The target is the bacterial HTH-type transcriptional regulator SarZ.

Target sequence: MERRNQPIGFMVKQINNVFEKDLNEKLRTIGITSSQCAVLDYLFHTSKDEVNQRDVERHLSLKNPTVTGILKRLDEKGFILCVPNAVDKRRKNIYLTEKAYDIQRRMETDRKKMDRNLTRGMKKKEIEALVKGLEKMLYNIAEP

Starting minibinder: SEIEEYIKFYRKQIRSIERQIRRLKKEDPDSEEGREILKILEKQLRRLQRRLREEERKLEEENQ

Computed backbone of the complex, before any changes:
């Protein structure tokens, strides 16, 4: 059976399994769910100065009750601070705490380290060519 | 650097909170609810400003 017909796809799957295992271990250690992590990740990377619950709902494509529950859990754990908006007090502005910022920064550093290990021994041009190839592959599978 | 990343984080949060404080003082300065929100925002602002000064001092020490 030849290379399973899609040896590139199999290799991508095996690499992803390693990254998913590492992520799951970190989430278990921190004590947060993947959904909670996704919210923190959004807050960490967003360029917006003011983030409210609707921004989170739109970014993650989640319904209001689901996001309300996630934010409540994150607030209880000290990862976010929710403050009523000054103009529309029915809305809450969401701020990342130093605790959550520290955790997310560390996770970002660890991910960069994993990326360096992944491409260890590859030249810069080889890495650039790999990225372009992956982008093309993503484009190819997104079209029906 | 790591210090500069924390400085950026604190400054971004401070800008957002300062904007909210200004809006609150202009739009709803005297209501009980407005005063409670202001108290929360001012407390957080003071905390962030203290943290920012700490990181700025660290950066100055690195440059000496």
């Amino acid at each position: 059976m030849e290379r399973r017909n899609q040896p590139i796809g199999f290799m991508v799957k095996q690499i992803n399994n390693v990254f998913e295992k590492d992520l799951n271990e970190k989430l278990r250690t921190i004590g947060i769910t993947s959904s909670q992590c996704a919210v923190l990740d959004y807050l960490f990377h967003t360029s917006k100065d003011e983030v409210n619950q609707r921004d989170v709902e739109r970014h993650l494509s989640l319904k209001n009750p689901t996001v309300t529950g996630i934010l409540k859990r994150l607030d209880e754990k000290g990862f976010i601070l929710c403050v009523p908006n000054a103009v529309d007090k029915r809305r809450k502005n969401i701020y990342l705490t130093e605790k959550a910022y520290d955790i997310q920064r560390r996770m970002e550093t660890d991910r960069k380290k994993m990326d360096r290990n992944l491409t260890r021994g590859m030249k810069k041009k080889e890495i650039e060519a790999l990225v372009k190839g992956l982008e093309k592959m993503l484009y190819n599978i997104a079209e029906p | 650097s790591e210090i500069e990343e924390y400085i950026k984080f604190y400054r971004k949060q401070i800008r957002s909170i300062e904007r909210q404080i200004r809006r609150l003082k202009k739009e709803d300065p005297d209501s009980e609810e407005g005063r409670e929100i202001l108290k929360i925002l001012e407390k957080q602002l003071r905390r962030l400003q203290r943290r920012l000064r700490e990181e700025e001092r660290k950066l100055e020490e690195e440059n000496q």

All structures and binding outcomes here are predictions from a modeled interface, not measurements.

## Mutant 1

Glu2Ile + Phe9His + Ser16Ala, in the binder's first helix, is predicted to strengthen binding over the starting design. Ile2 trades a salt bridge to target Arg105 for broader packing that extends to Glu108, Thr109 and Lys112. His9 leaves target Leu96 and Glu98, but its polar ring both touches and hydrogen-bonds to Tyr101 and Phe44, bonding to the latter's backbone. Ala16 loses serine's hydrogen bonds yet still rests on target Asp49. No single mutation can take the credit, and all three enter the current lead.

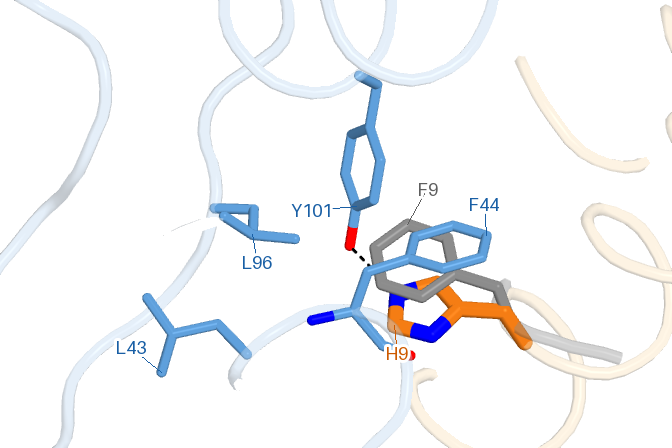
Phe9His near target Leu43, Phe44, Leu96 and Tyr101 (blue), with the old side chain (gray) overlaid on the pose of the new (orange). In every panel, a dashed line is a polar contact in that particular model; some don't hold up in repeat predictions, and the text doesn't count them.

## Mutant 2

Glu60Ala is predicted to be tolerated, with no clear gain. Neither side chain at this second-helix position makes lasting contact with the target, which probably explains the indifference. The current lead stays.

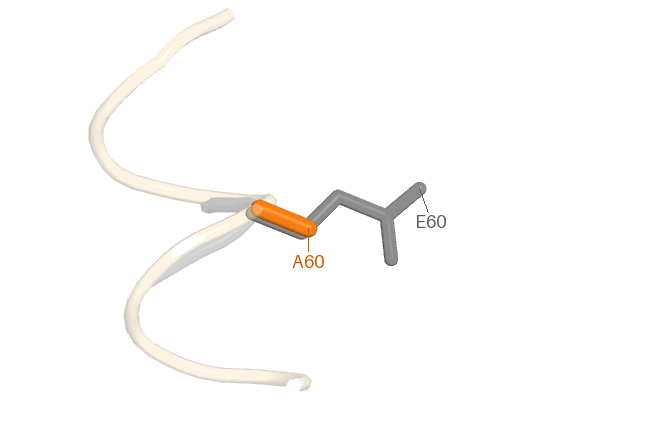
Glu60Ala, with no target residue close enough to draw.

## Mutant 3

Glu5Arg + Arg19Pro is expected to hurt and is dropped. Arg5 turns a repulsion with target Glu108 into a salt bridge, but Pro19 loses the bridge to target Asp49, and binder Ile2 sheds much of its packing. Proline also tends to disrupt helices, so it may mask a useful charge swap.

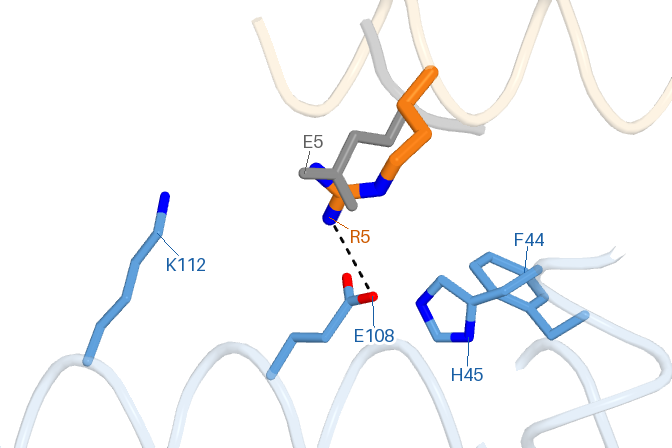
Glu5Arg near target Phe44, His45, Glu108 and Lys112.

## Mutant 4

Arg47Asn, in the second helix, is predicted to be advantageous. In the current lead, arginine merely lies against target Glu98. Asparagine keeps that contact and adds a hydrogen bond, suggesting that a short amide fits this carboxylate better. Asn47 is carried forward.

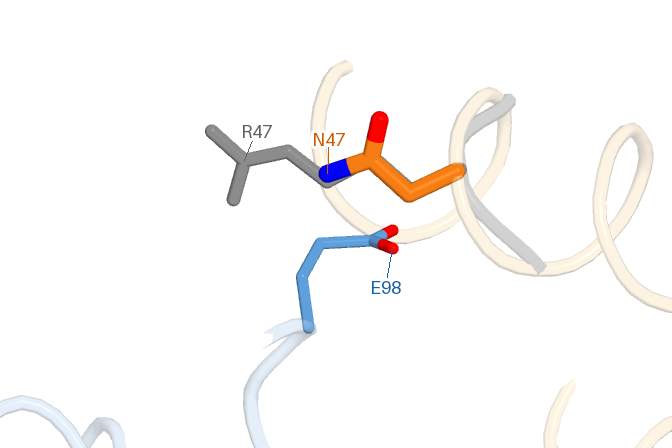
Arg47Asn beside target Glu98.

## Mutant 5

Tyr6Phe + Gln44Lys is expected to help. Phe6 gives up a hydrogen bond to the backbone of target Arg105 but nestles against Tyr101 and Gln104 as well as Phe44 and Arg105. Binder Lys44 keeps the hydrogen bond to the backbone of target Leu96 and lays its long chain against Tyr95. Better packing at either site could explain the gain, and both mutations join the current lead.

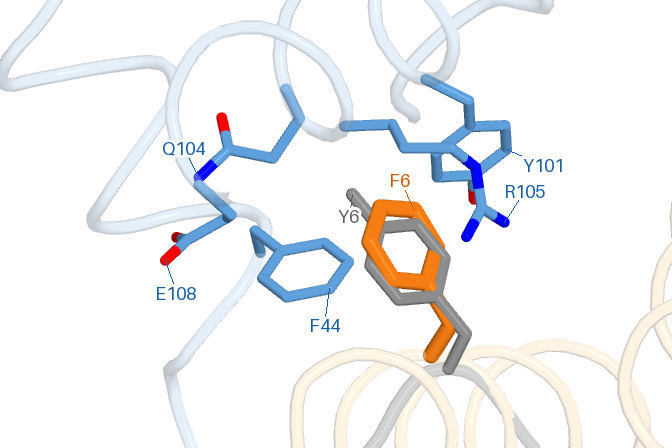
Tyr6Phe among target Phe44, Tyr101, Gln104 and Arg105.

## Mutant 6

Lys12Arg + Gln20His leaves predicted binding about the same. Arg12 hydrogen-bonds more widely to the target backbone between Leu43 and Asp49. His20 exchanges target Glu50 and Ala86 for Val83, Pro84, Asn93 and Tyr95. Packing lost by binder Leu24, Glu33 and Leu41 may offset these gains, and the pair is not kept.

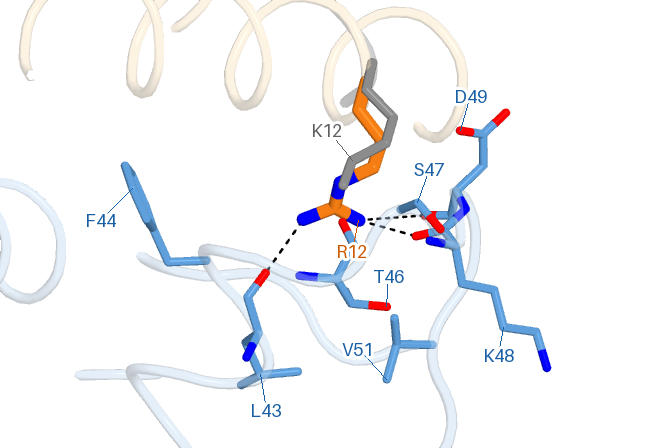
Lys12Arg near target Leu43, Thr46, Ser47, Lys48 and Asp49.

## Mutant 7

Ile17Val + Arg23Asp + Glu42Arg is predicted to be severely damaging and is discarded. In the current lead, Ile17 touches target Tyr95, Arg23 pairs with target Glu50, and Glu42 has no steady target partner. Placing aspartate near Glu50 could turn attraction into repulsion, but the mutant has no reliably modeled complex to confirm this.

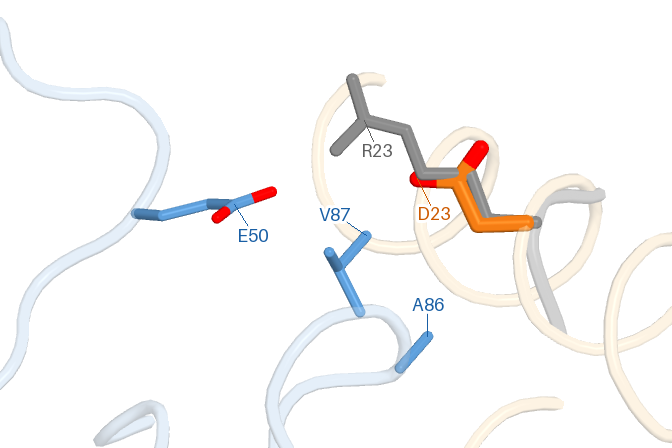
Arg23Asp overlaid on the earlier pose, near target Glu50, Ala86 and Val87.

## Mutant 8

With Ile17Lys + Leu24Met, binding is predicted to weaken sharply, so the current lead stands. The original residues rest on target Tyr95 and Ala86, respectively, while the mutant cannot be placed with confidence. A charge at hydrophobic position 17 is a plausible cause, although Met24 may contribute.

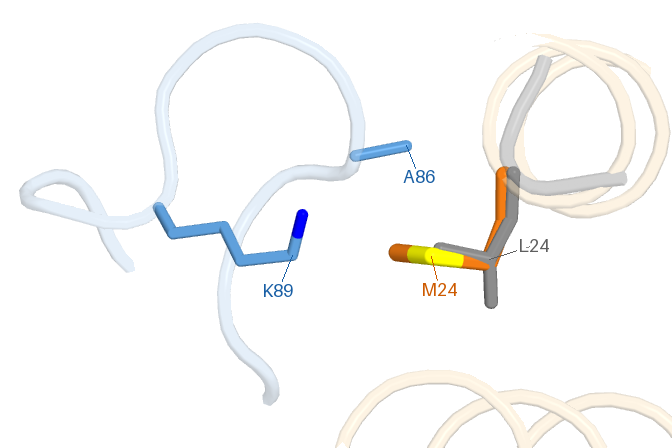
Leu24Met overlaid on the earlier pose, near target Ala86 and Lys89.

## Mutant 9

Tyr10Phe + Lys12Arg is predicted to be neutral and is not adopted. Phe10 meets target Tyr101 as tyrosine does, so the hydroxyl appears dispensable. Arg12 preserves lysine's contacts with target Thr46 and Asp49 and also reaches Ser47.

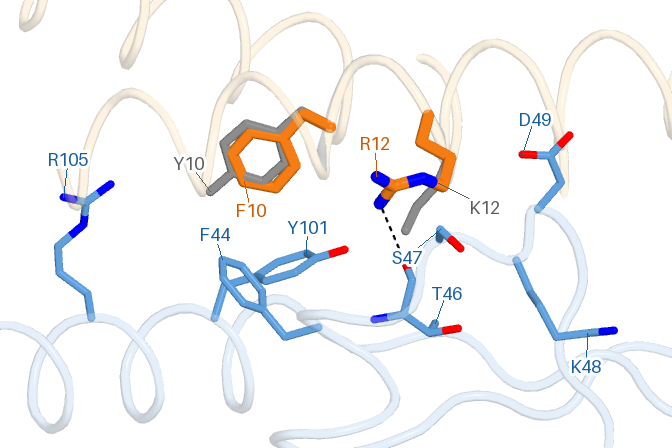
Tyr10Phe and Lys12Arg with target Thr46, Ser47, Asp49 and Tyr101.

## Mutant 10

Phe6Asn + Arg51His + Lys58Tyr is expected to hurt badly. Small, polar Asn6 retains only target Tyr101 from the ring's former partners, and His51 loses salt bridges to target Glu98 and Asp102. Tyr58 removes a positive charge near target Arg105, but any relief is apparently outweighed. The blame cannot be divided, and none of the three is kept.

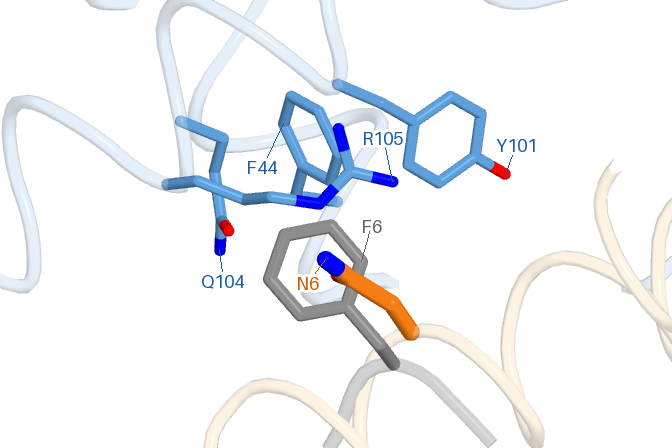
Phe6Asn among target Phe44, Tyr101, Gln104 and Arg105.

## Mutant 11

On its own, Lys12Arg is predicted to be tolerated without benefit. The hydrogen bond to the backbone of target Thr46 and the contact with Asp49 persist, joined by a contact with Ser47. Either long, positive side chain seems to suit this loop, and the current lead retains lysine.

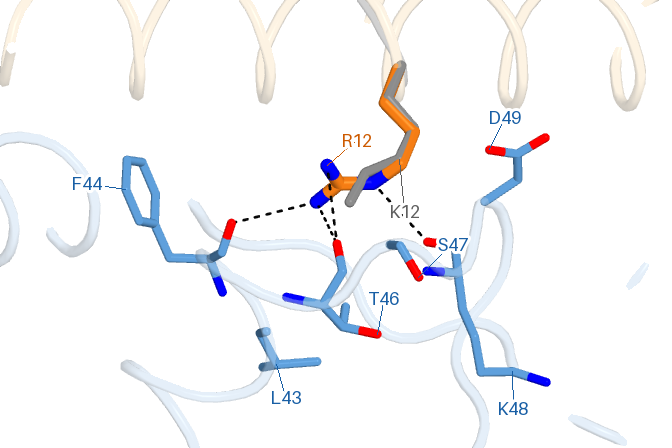
Lys12Arg beside target Thr46, Ser47, Lys48 and Asp49.

## Mutant 12

Lys12Arg + Gln20His + Leu24Thr is expected neither to help nor to hurt. Arg12 gains backbone hydrogen bonds to target Phe44 and Lys48, His20 again turns toward target Asn93 and Tyr95, and the shorter Thr24 only grazes target Ala86. A richer polar network need not improve a design, and the current lead is unchanged.

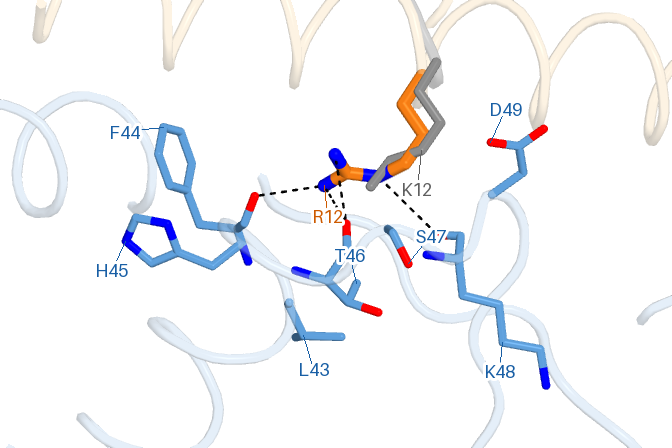
Lys12Arg near target Phe44, Thr46, Lys48 and Asp49.

## Mutant 13

For Gln20His + Asn47Val, the prediction is little change, and neither is carried forward. His20 again swaps target Glu50 and Ala86 for the patch around Asn93 and Tyr95. Val47 rests against target Glu98, as does Asn47, whose hydrogen bond is already absent in the current lead. The earlier gain at position 47 may therefore owe more to a shorter side chain than to that bond.

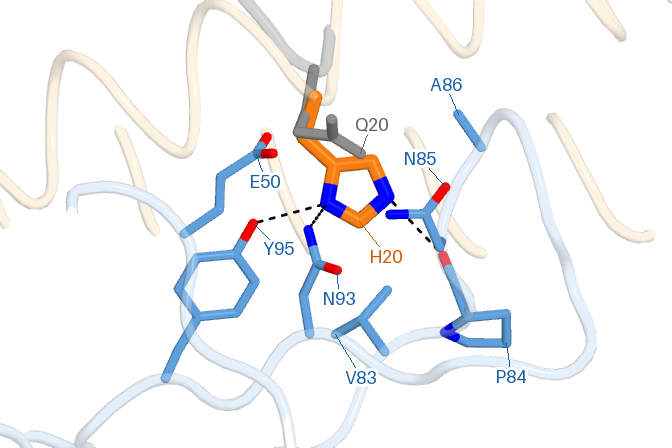
Gln20His near target Glu50, Val83, Pro84, Asn93 and Tyr95.

## Mutant 14

Ile17Val is predicted to be tolerated but does not displace the current lead. Valine is smaller yet still hydrophobic, and it maintains the contact with target Tyr95. This points to Arg23Asp, Glu42Arg or the combination of mutations as the source of mutant 7's large loss.

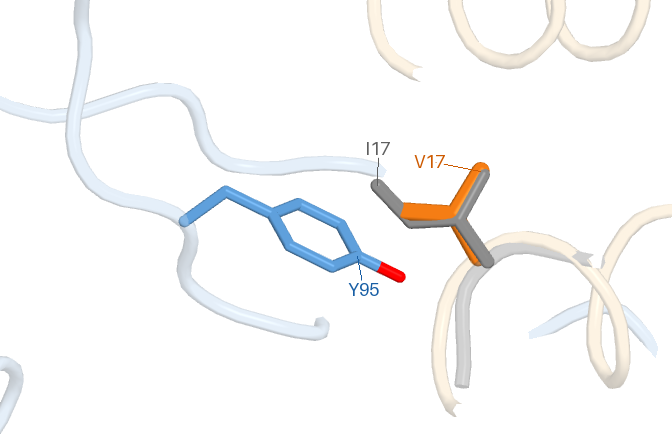
Ile17Val beside target Tyr95.

## Mutant 15

Leu41Asn is predicted to weaken binding greatly and is set aside. Leucine lies against target Val83 and Tyr95, whereas asparagine only brushes Tyr101, with the binder now sitting differently. Since this mutation stands alone, it suggests that hydrophobic packing here holds the binder in place on the target's strands.

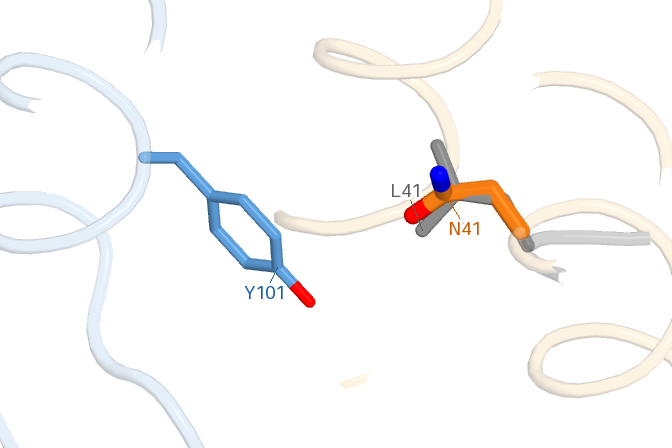
Leu41Asn near target Tyr101, with the old binder overlaid on the new pose.

## Mutant 16

Phe6Tyr + Glu33Asp + Lys58Arg is predicted to be highly damaging and is not kept. It restores a hydroxyl beside target Phe44 and Tyr101, shortens the side chain touching target Lys89, and leaves a positive charge near target Arg105. No trustworthy complex emerges, and the old contacts do not explain so large a loss, especially as earlier leads accommodate Tyr6.

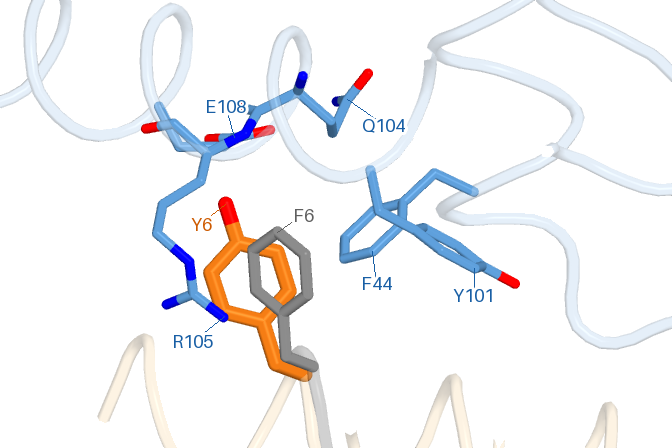
Phe6Tyr overlaid on the earlier pose, among target Phe44, Tyr101, Gln104 and Arg105.

## What SarZ wants from a binder

The best design is mutant 5, which carries Glu2Ile + Tyr6Phe + Phe9His + Ser16Ala + Gln44Lys + Arg47Asn and is predicted to bind far better than the start.

Final sequence: SIIEEFIKHYRKQIRAIERQIRRLKKEDPDSEEGREILKILEKKLRNLQRRLREEERKLEEENQ

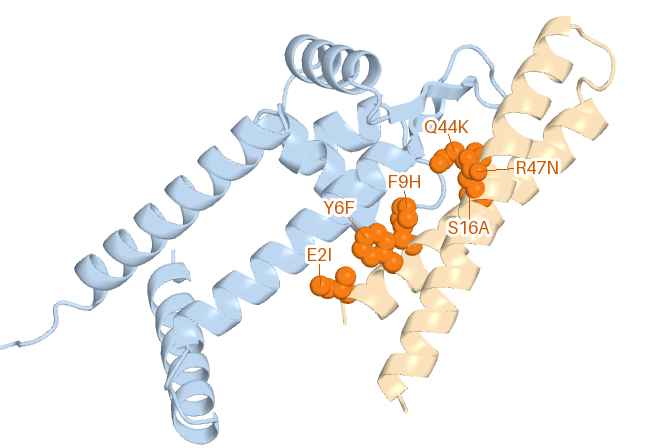
The final complex, with the target pale blue, the binder pale orange and the mutated side chains as orange spheres.

Against the target's helices, the predictions favor a binder with hydrophobic Ile2, aromatic Phe6 and hydrogen-bonding His9, the latter two meeting target Phe44 and Tyr101, although none is tested alone. Against the strands, they favor hydrophobic residues around target Tyr95: leucine at binder position 41, and isoleucine or valine at 17. Binder Lys44 adds packing there, while small Ala16 sits by target Asp49 and a compact residue at 47 suits target Glu98.

The favored designs also face acidic target residues with positive ones: lysine or arginine at 12 and Arg19 toward target Asp49, Arg23 toward target Glu50, and Arg51 toward target Glu98 and Asp102.

The clearest predicted liability is polar asparagine at binder position 41. Combined mutants also argue against a charge at 17, proline at 19, an acid at 23, a small polar residue at 6 and the loss of arginine at 51. Extra hydrogen bonds from positions 12 and 20 bring no predicted gain.